Reading a nanobody interface with 3-hydroxyacyl-CoA dehydrogenase

The binder covers a surface made of the target's N-terminal segment, a neighbouring helical face, and nearby loop and strand residues. The target is 3-hydroxyacyl-CoA dehydrogenase from Betaproteobacteria, possibly just one domain of it, and the binder is a 120-residue nanobody.

Target sequence: MSNFIVRKVAVLGAGVMGAQIAAHCVNAKVPVVLFDLPAKEGPKNGIVLKAIEGLKKLSPAPLGNKDDAACIEVANYDDHLELLKGCDLIIEA

Starting nanobody: EVQLVESGGGVVQPGGSLRLSCAASGFLSNVLMSYWYRQAAGIERELIAAIFSSGSTAYVDSVKGRFTISRDNSENTMYLQMNSLRAEDTGLYYCATLERVSEGDFLLYWGQGTLVTVSS

This is the structural model for those sequences.
């Protein structure tokens, strides 16, 4: 398979690579949802939320506009698997 | 219609180097990102390196410091420089490119793969 249309992306794994992929999707106005495991303590999307906050510490900054961090949709594997139905491309990071 | 073709794979000893190329057969005008992934026999594909439209790069820990992804926009070619190769780097290496073709529409292209074998 050499090409297909992509309108929304899911990124599985909120490590440094996954978070950066999500940031660059937002820079290009690609709708994106970032997944990881539910956090054991605090907000269930806490792992993803911490990864997004970590993007602010990288140099050069992955987000072209730091306010666009809010455009990354946050999710976890326990609560949000339904969101994958709307995604044309799934990137396992 | 654009196709990606990987090349540069081969057999190399541990500690050796290879440079993989990913050439597009046509013009790609608005590339969001390009990336390499690899697949060893019996293992799921592993995303290993990405380069973004800004020129910034990201790597997984297992290749960071040893592999360098780069892009030559004048030749529509992406590269993966692989140094200090290890046996566990053996696998089929694929490139992929995500291109914006209109407002809200993107195309993902990927190639057929090039084989890298690291053996003593």
């Amino acid at each position: 398979m050499s090409n297909f249309i992509v309108r929304k992306v899911a990124v599985l794994g909120a490590g440094v690579m996954g978070a950066q992929i999500a940031a660059h999707c937002v820079n290009a106005k690609v709708p994106v949802v970032l997944f990881d495991l539910p956090a054991k303590e605090g907000p269930k999307n806490g792992i993803v939320l911490k990864a997004i906050e970590g993007l602010k510490k990288l140099s050069p900054a992955p987000l072209g506009n730091k306010d666009d961090a809010a455009c990354i949709e946050v999710a976890n594997y326990d609560d949000h698997l339904e969101l994958l139905k709307g995604c044309d491309l799934i990137i396992e990071a | 219609e654009v196709q990606l073709v990987e090349s540069g794979g081969g057999v190399v000893q541990p500690g050796g180097s290879l440079r993989l190329s990913c050439a597009a057969s046509g013009f790609l005008s608005n590339v969001l990102m390009s990336y390499w992934y690899r697949q060893a026999a019996g293992i799921e594909r592993e995303l290993i390196a990405a380069i973004f439209s800004s020129g910034s790069t990201a790597y997984v820990d297992s290749v960071k410091g040893r592999f360098t992804i780069s892009r030559d926009n004048s030749e529509n070619t992406m590269y993966l420089q692989m140094n200090s190769l290890r046996a566990e780097d053996t696998g089929l290496y694929y490139c992929a490119t995500l291109e914006r073709v209109s407002e809200g529409d993107f195309l993902l292209y990927w190639g057929q793969g090039t084989l890298v074998t690291v053996s003593s």

All structures and mutation effects here come from computational prediction, not measurement. Residues are numbered sequentially along each chain, without an antibody numbering scheme. Each trial modifies the reference, the best design so far, and is judged against it.

Trial 1. The binder's Ala58, in CDR2, rests against target Met17. Does A58D improve or worsen binding?

Prediction: It worsens it. No reliable bound arrangement emerges, perhaps because a carboxylate is costly to shield from water beside a nonpolar methionine.

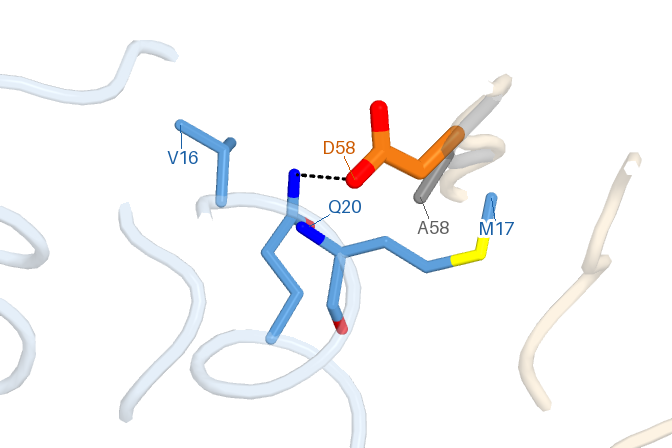
A58D near target Val16, Met17 and Gln20, with the old side chain gray, the new one orange and target residues blue. Only one of the repeated predictions is pictured each time, with dashes for its possible hydrogen bonds; a bond that most other predictions lack is treated as absent in the text.

Trial 2. Leu32 in CDR1 touches target Ala28. What would you expect from L32Q?

Prediction: Expect roughly unchanged binding, so the reference stays. Gln32 only grazes target His24 and Ala28. Gains and losses elsewhere may cancel: binder Met33 reaches target His24, for example, while binder Ser56 loses its hydrogen bond to that residue.

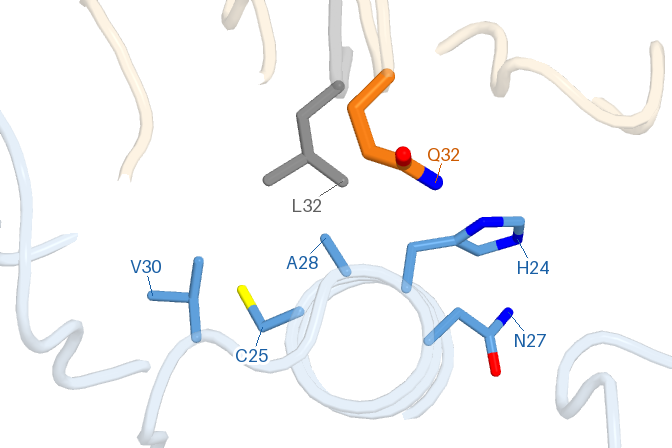
L32Q near target His24, Cys25, Asn27 and Ala28.

Trial 3. Leu107 in CDR3 lies against target Phe4 and Ile5. Suppose L107V were present. Would the nanobody become a poorer binder?

Prediction: No, about as good as before, and leucine stays. The shorter valine merely brushes target Asn3, Phe4 and Ile5, suggesting that leucine's extra reach adds little.

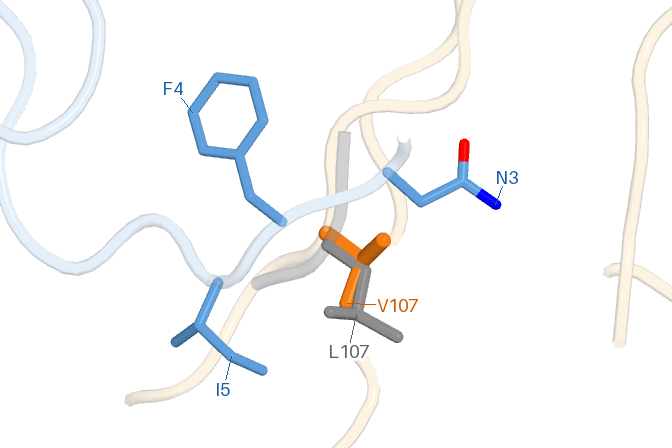
L107V beside target Asn3, Phe4 and Ile5.

Trial 4. Ser54 in CDR2 grazes target His24. In CDR3, Leu98 touches target Val6, while Phe106 sits against target Val6 and Val30 and shares a backbone hydrogen bond with Val6. Is S54N/L98E/F106H an upgrade over the reference?

Prediction: No, it's a downgrade, and the binder's placement becomes uncertain. Putting charged and polar groups against the target's valines is a plausible cause, but no single mutation can be blamed.

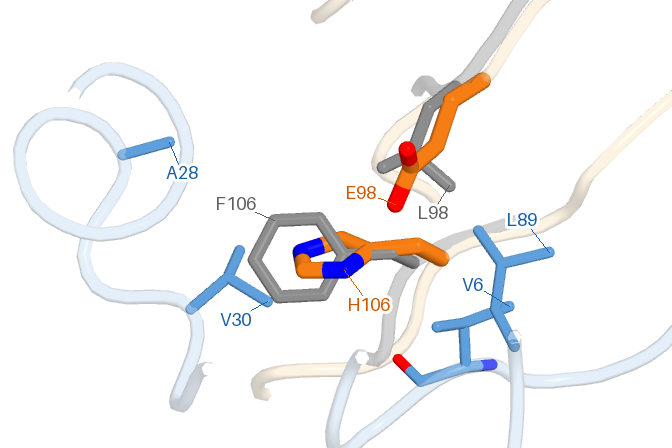
L98E/F106H near target Val6, Ala28, Val30 and Leu89.

Trial 5. Binder Ala58 contacts target Met17. Can you tell whether A58E improves or worsens binding?

Prediction: It worsens it. As with aspartate, the complex cannot be modelled confidently. A longer side chain apparently does not make an acid acceptable here.

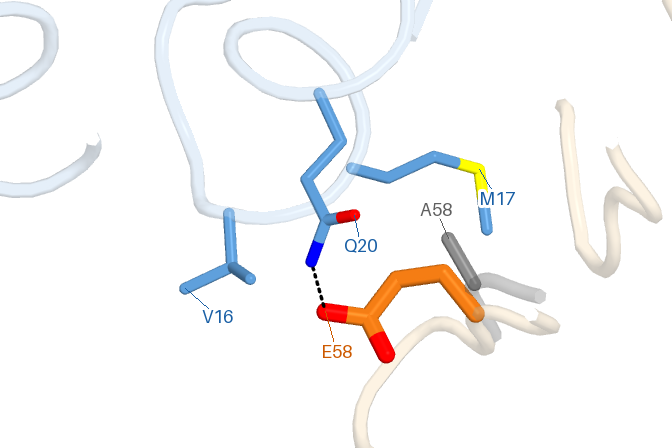
A58E beside target Val16, Met17 and Gln20.

Trial 6. Phe52 in CDR2 covers Gln20, Ile21 and His24 on the target's helical face. What would you expect if F52S were applied?

Prediction: Weaker binding is likely. There is no dependable structure to inspect, but serine is presumably too small and polar to replace the ring.

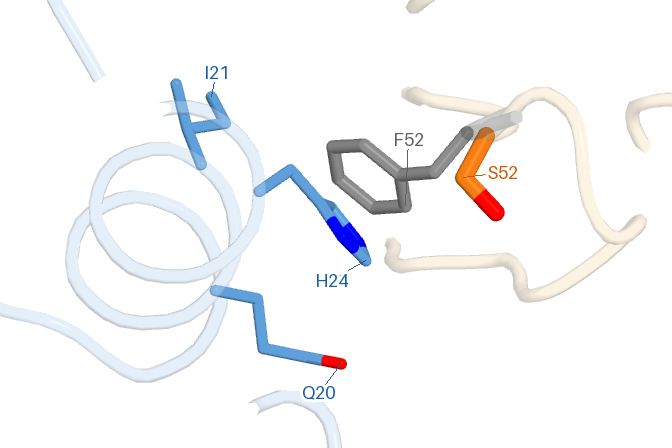
F52S facing target Gln20, Ile21 and His24.

Trial 7. Suppose F52T replaced the same binder ring over target Gln20, Ile21 and His24. Would the nanobody become a poorer binder?

Prediction: Yes, a poorer one, again without a trustworthy placement. Threonine's extra methyl group probably restores too little of phenylalanine's broad nonpolar surface.

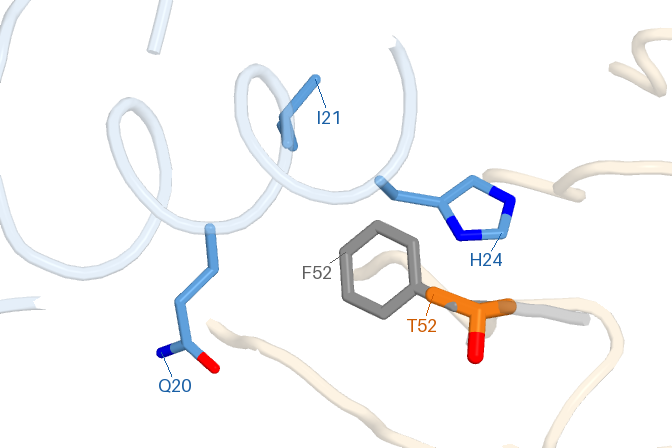
F52T facing target Gln20, Ile21 and His24.

Trial 8. Binder Ser54 makes only glancing contact with target His24. Is S54D an upgrade over the reference?

Prediction: Yes, it's an upgrade, and this design becomes the reference. Asp54 still only skims His24, while binder Phe106 gains contact with target Ala28. An acid could interact favorably with histidine, but the contacts do not clearly explain the gain.

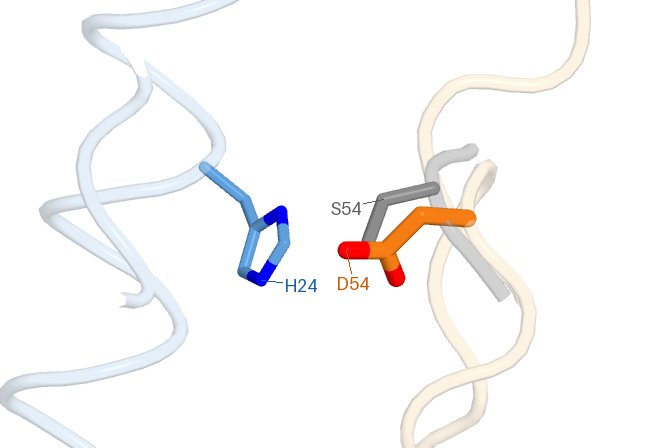
S54D near target His24.

Trial 9. In the new reference, binder Ala58 still meets target Met17. Does A58D improve or worsen binding in this setting?

Prediction: It worsens it. This time Asp58 is placed against target Met17, with hydrogen bonds to that residue's backbone and to target Gln20. These bonds may not repay the cost of stripping water from the charge.

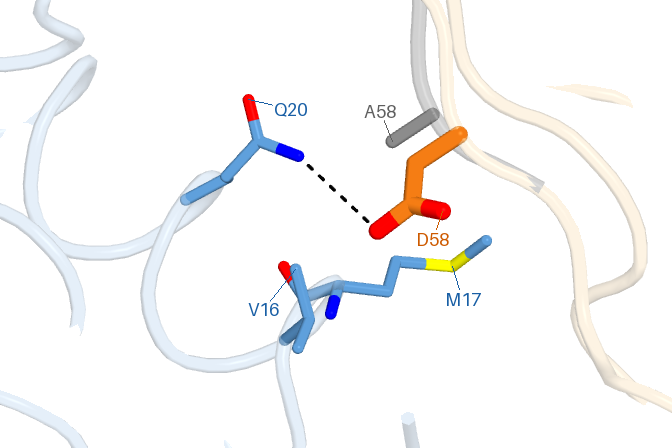
A58D beside target Val16, Met17 and Gln20.

Trial 10. Tyr109 in CDR3 leans on target Asn3. What would you expect from Y109K?

Prediction: Expect stronger binding, probably, so Y109K joins S54D in the reference. Lys109 keeps the Asn3 contact, and binder Leu98, Asp105 and Leu107 gain contacts with target Leu89, Ile5 and Asn3, respectively. Framework contacts with target Ala93 and Ser2 are lost. The benefit may come from CDR3 settling differently.

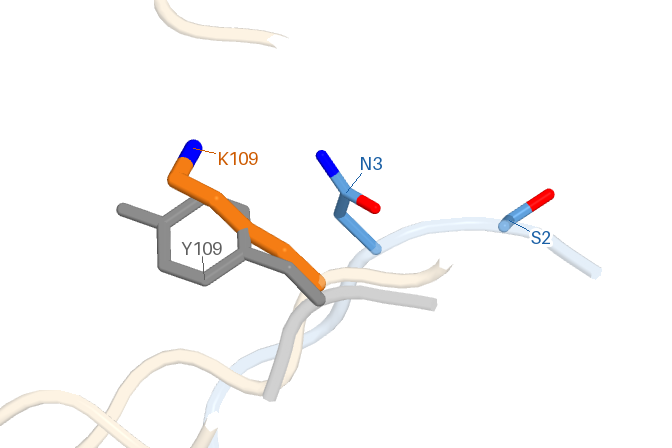
Y109K near target Ser2 and Asn3.

Trial 11. Binder Leu32 now touches target His24 and Ala28, and binder Leu107 spans target Asn3 to Ile5. Leu108 in CDR3 contacts target Phe4 and Leu89, with a backbone hydrogen bond to Phe4. Suppose L32I/L107P/L108Q were present. Would binding be poorer?

Prediction: No, better, and all three mutations enter the reference. Ile32 and Gln108 preserve their predecessors' contacts, while Pro107 keeps only target Ile5. Among other shifts, binder Arg45 reaches target Met1 and binder Tyr35 leaves target Ile91. Proline may stiffen CDR3 between its backbone bonds to the target, although this trial cannot assign individual credit.

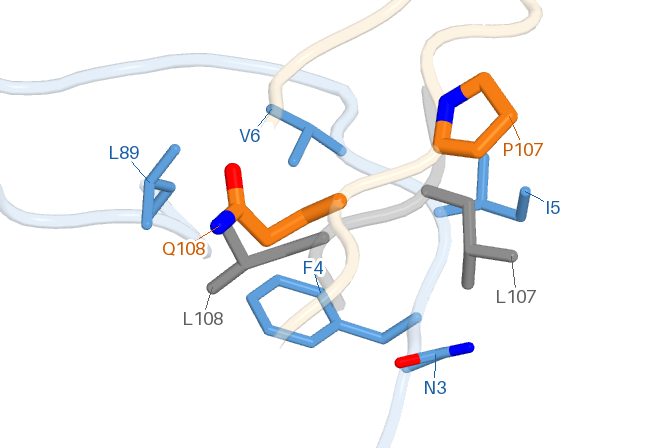
L107P/L108Q near target Asn3, Phe4, Ile5, Val6 and Leu89.

Trial 12. Binder Gln108 lies against target Phe4 and Leu89 and pairs with the Phe4 backbone. Is Q108V an upgrade over the reference?

Prediction: No, it's a downgrade. Val108 retains both interactions with Phe4 but trades target Leu89 for Val6. Leucine and glutamine both reach Leu89, so valine may be too short.

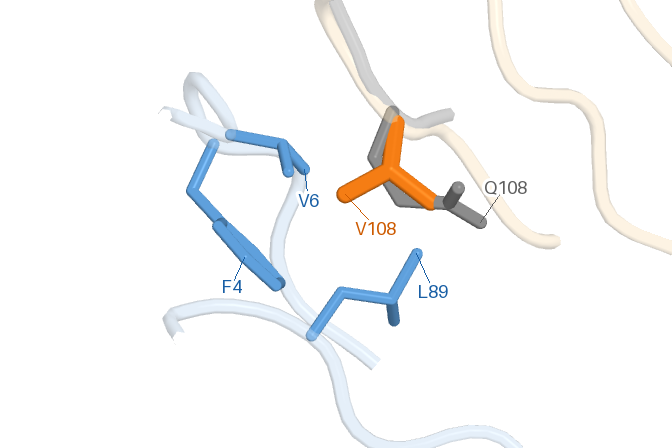
Q108V among target Phe4, Val6 and Leu89.

Trial 13. Binder Phe106 touches target Val6, Lys29 and Val30 and pairs with the Val6 backbone. Can you tell whether F106W improves or worsens binding?

Prediction: Neither; it looks neutral, and phenylalanine stays. Trp106 keeps those interactions, reaches target Pro31 and hydrogen-bonds to the backbone of target Ala28. The site seems to accept a larger ring without rewarding it.

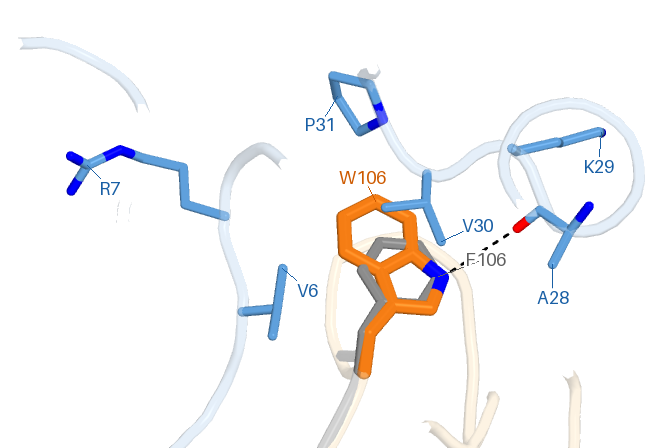
F106W near target Val6, Ala28, Lys29, Val30 and Pro31.

Trial 14. Binder Pro107 rests on target Ile5. What would you expect if P107V were applied?

Prediction: Expect weaker binding, most likely. Val107 contacts target Asn3 instead. Binder Asp105 gains a salt bridge to target Arg7, but binder Ile32, Arg45 and Arg100 lose packing. Since valine and leucine perform alike in trial 3, proline's restricted backbone may matter more here than side-chain size.

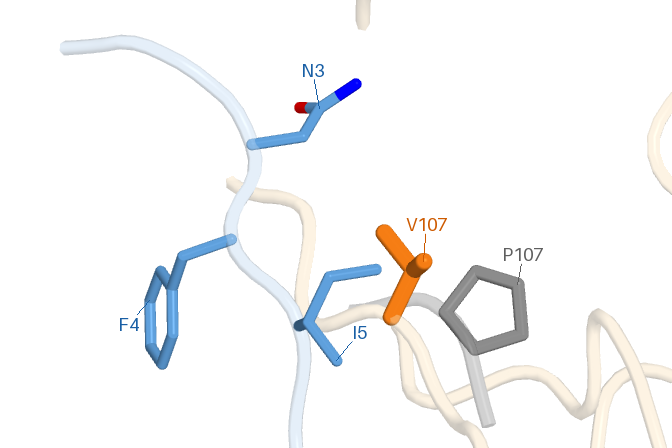
P107V beside target Asn3, Phe4 and Ile5.

Trial 15. Tyr59 in CDR2 only just reaches target Met17. Suppose Y59I were present. Would the nanobody become a poorer binder?

Prediction: No, about as good as before, and the reference is unchanged. Ile59 has no consistent contact with the target, which suggests a peripheral position.

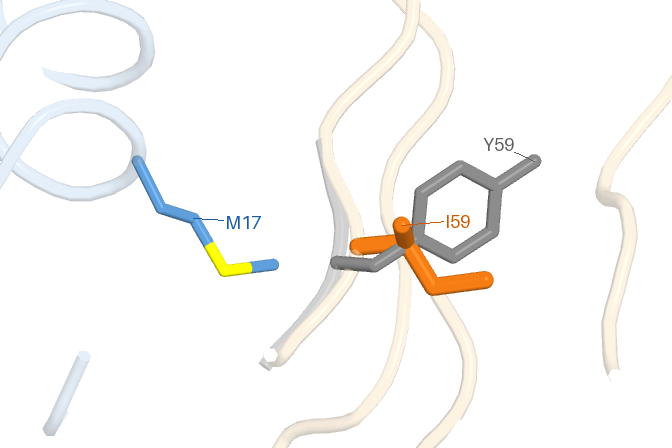
Y59I near target Met17.

Trial 16. Binder Gln108 holds its backbone bond to target Phe4 and nestles against target Phe4 and Leu89. Is Q108E an upgrade over the reference?

Prediction: No, it's a large downgrade. Glu108 keeps the backbone bond and the Leu89 contact but stops packing against Phe4. Binder Arg45, Pro107 and Trp110 also lose interactions with the target's N-terminal segment. Glutamate and glutamine have nearly the same shape, so negative charge in nonpolar surroundings is the likely cause.

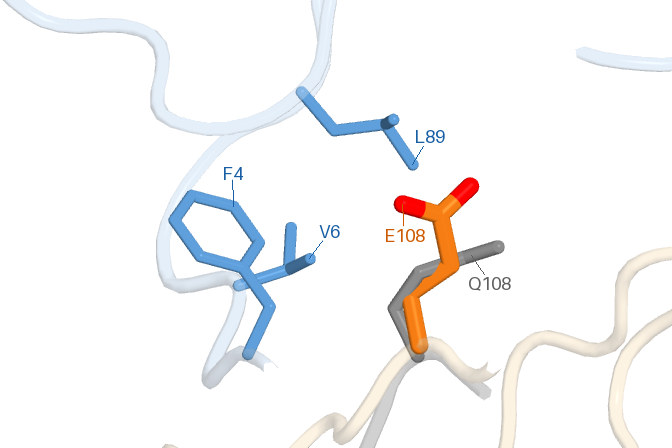
Q108E among target Phe4, Val6 and Leu89.

The best design overall comes from trial 11 and carries L32I/S54D/L107P/L108Q/Y109K. It is predicted to bind far better than the starting nanobody, with a confidently modelled interface.

Final nanobody: EVQLVESGGGVVQPGGSLRLSCAASGFLSNVIMSYWYRQAAGIERELIAAIFSDGSTAYVDSVKGRFTISRDNSENTMYLQMNSLRAEDTGLYYCATLERVSEGDFPQKWGQGTLVTVSS

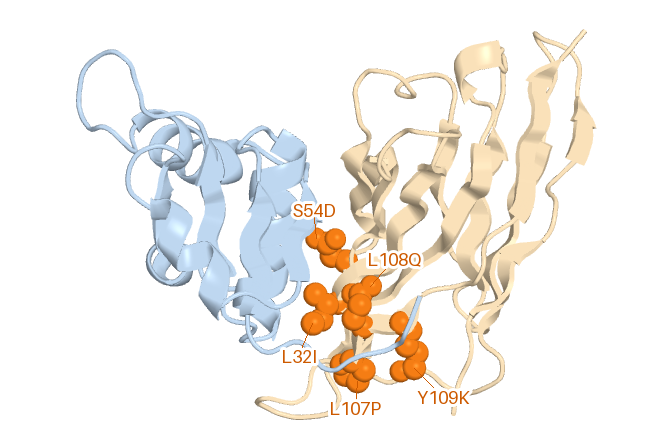
The final complex, with the target pale blue, the binder pale orange and side chains that differ from the start shown as orange spheres.

The predictions favor a binder whose CDR3 runs along the target's N-terminal segment, with backbone hydrogen bonds from binder positions 106 and 108 to target Val6 and Phe4. Either phenylalanine or tryptophan suits 106, and proline is preferred to valine at 107. Position 108 appears to need an uncharged side chain long enough to reach target Leu89, and lysine is favored over tyrosine at 109.

Against the target's helical face, the predictions favor phenylalanine at binder position 52, alanine at 58 and aspartate over serine at 54. Binder positions 32 and 59 tolerate the substitutions tried.

They disfavor acids at binder positions 58 and 108, small polar residues at 52 and, less certainly, polar replacements for binder Leu98 and Phe106 together. In the models, this target accepts charge at lightly contacted or polar sites but prefers uncharged partners over its nonpolar patches, even when an acid would add hydrogen bonds.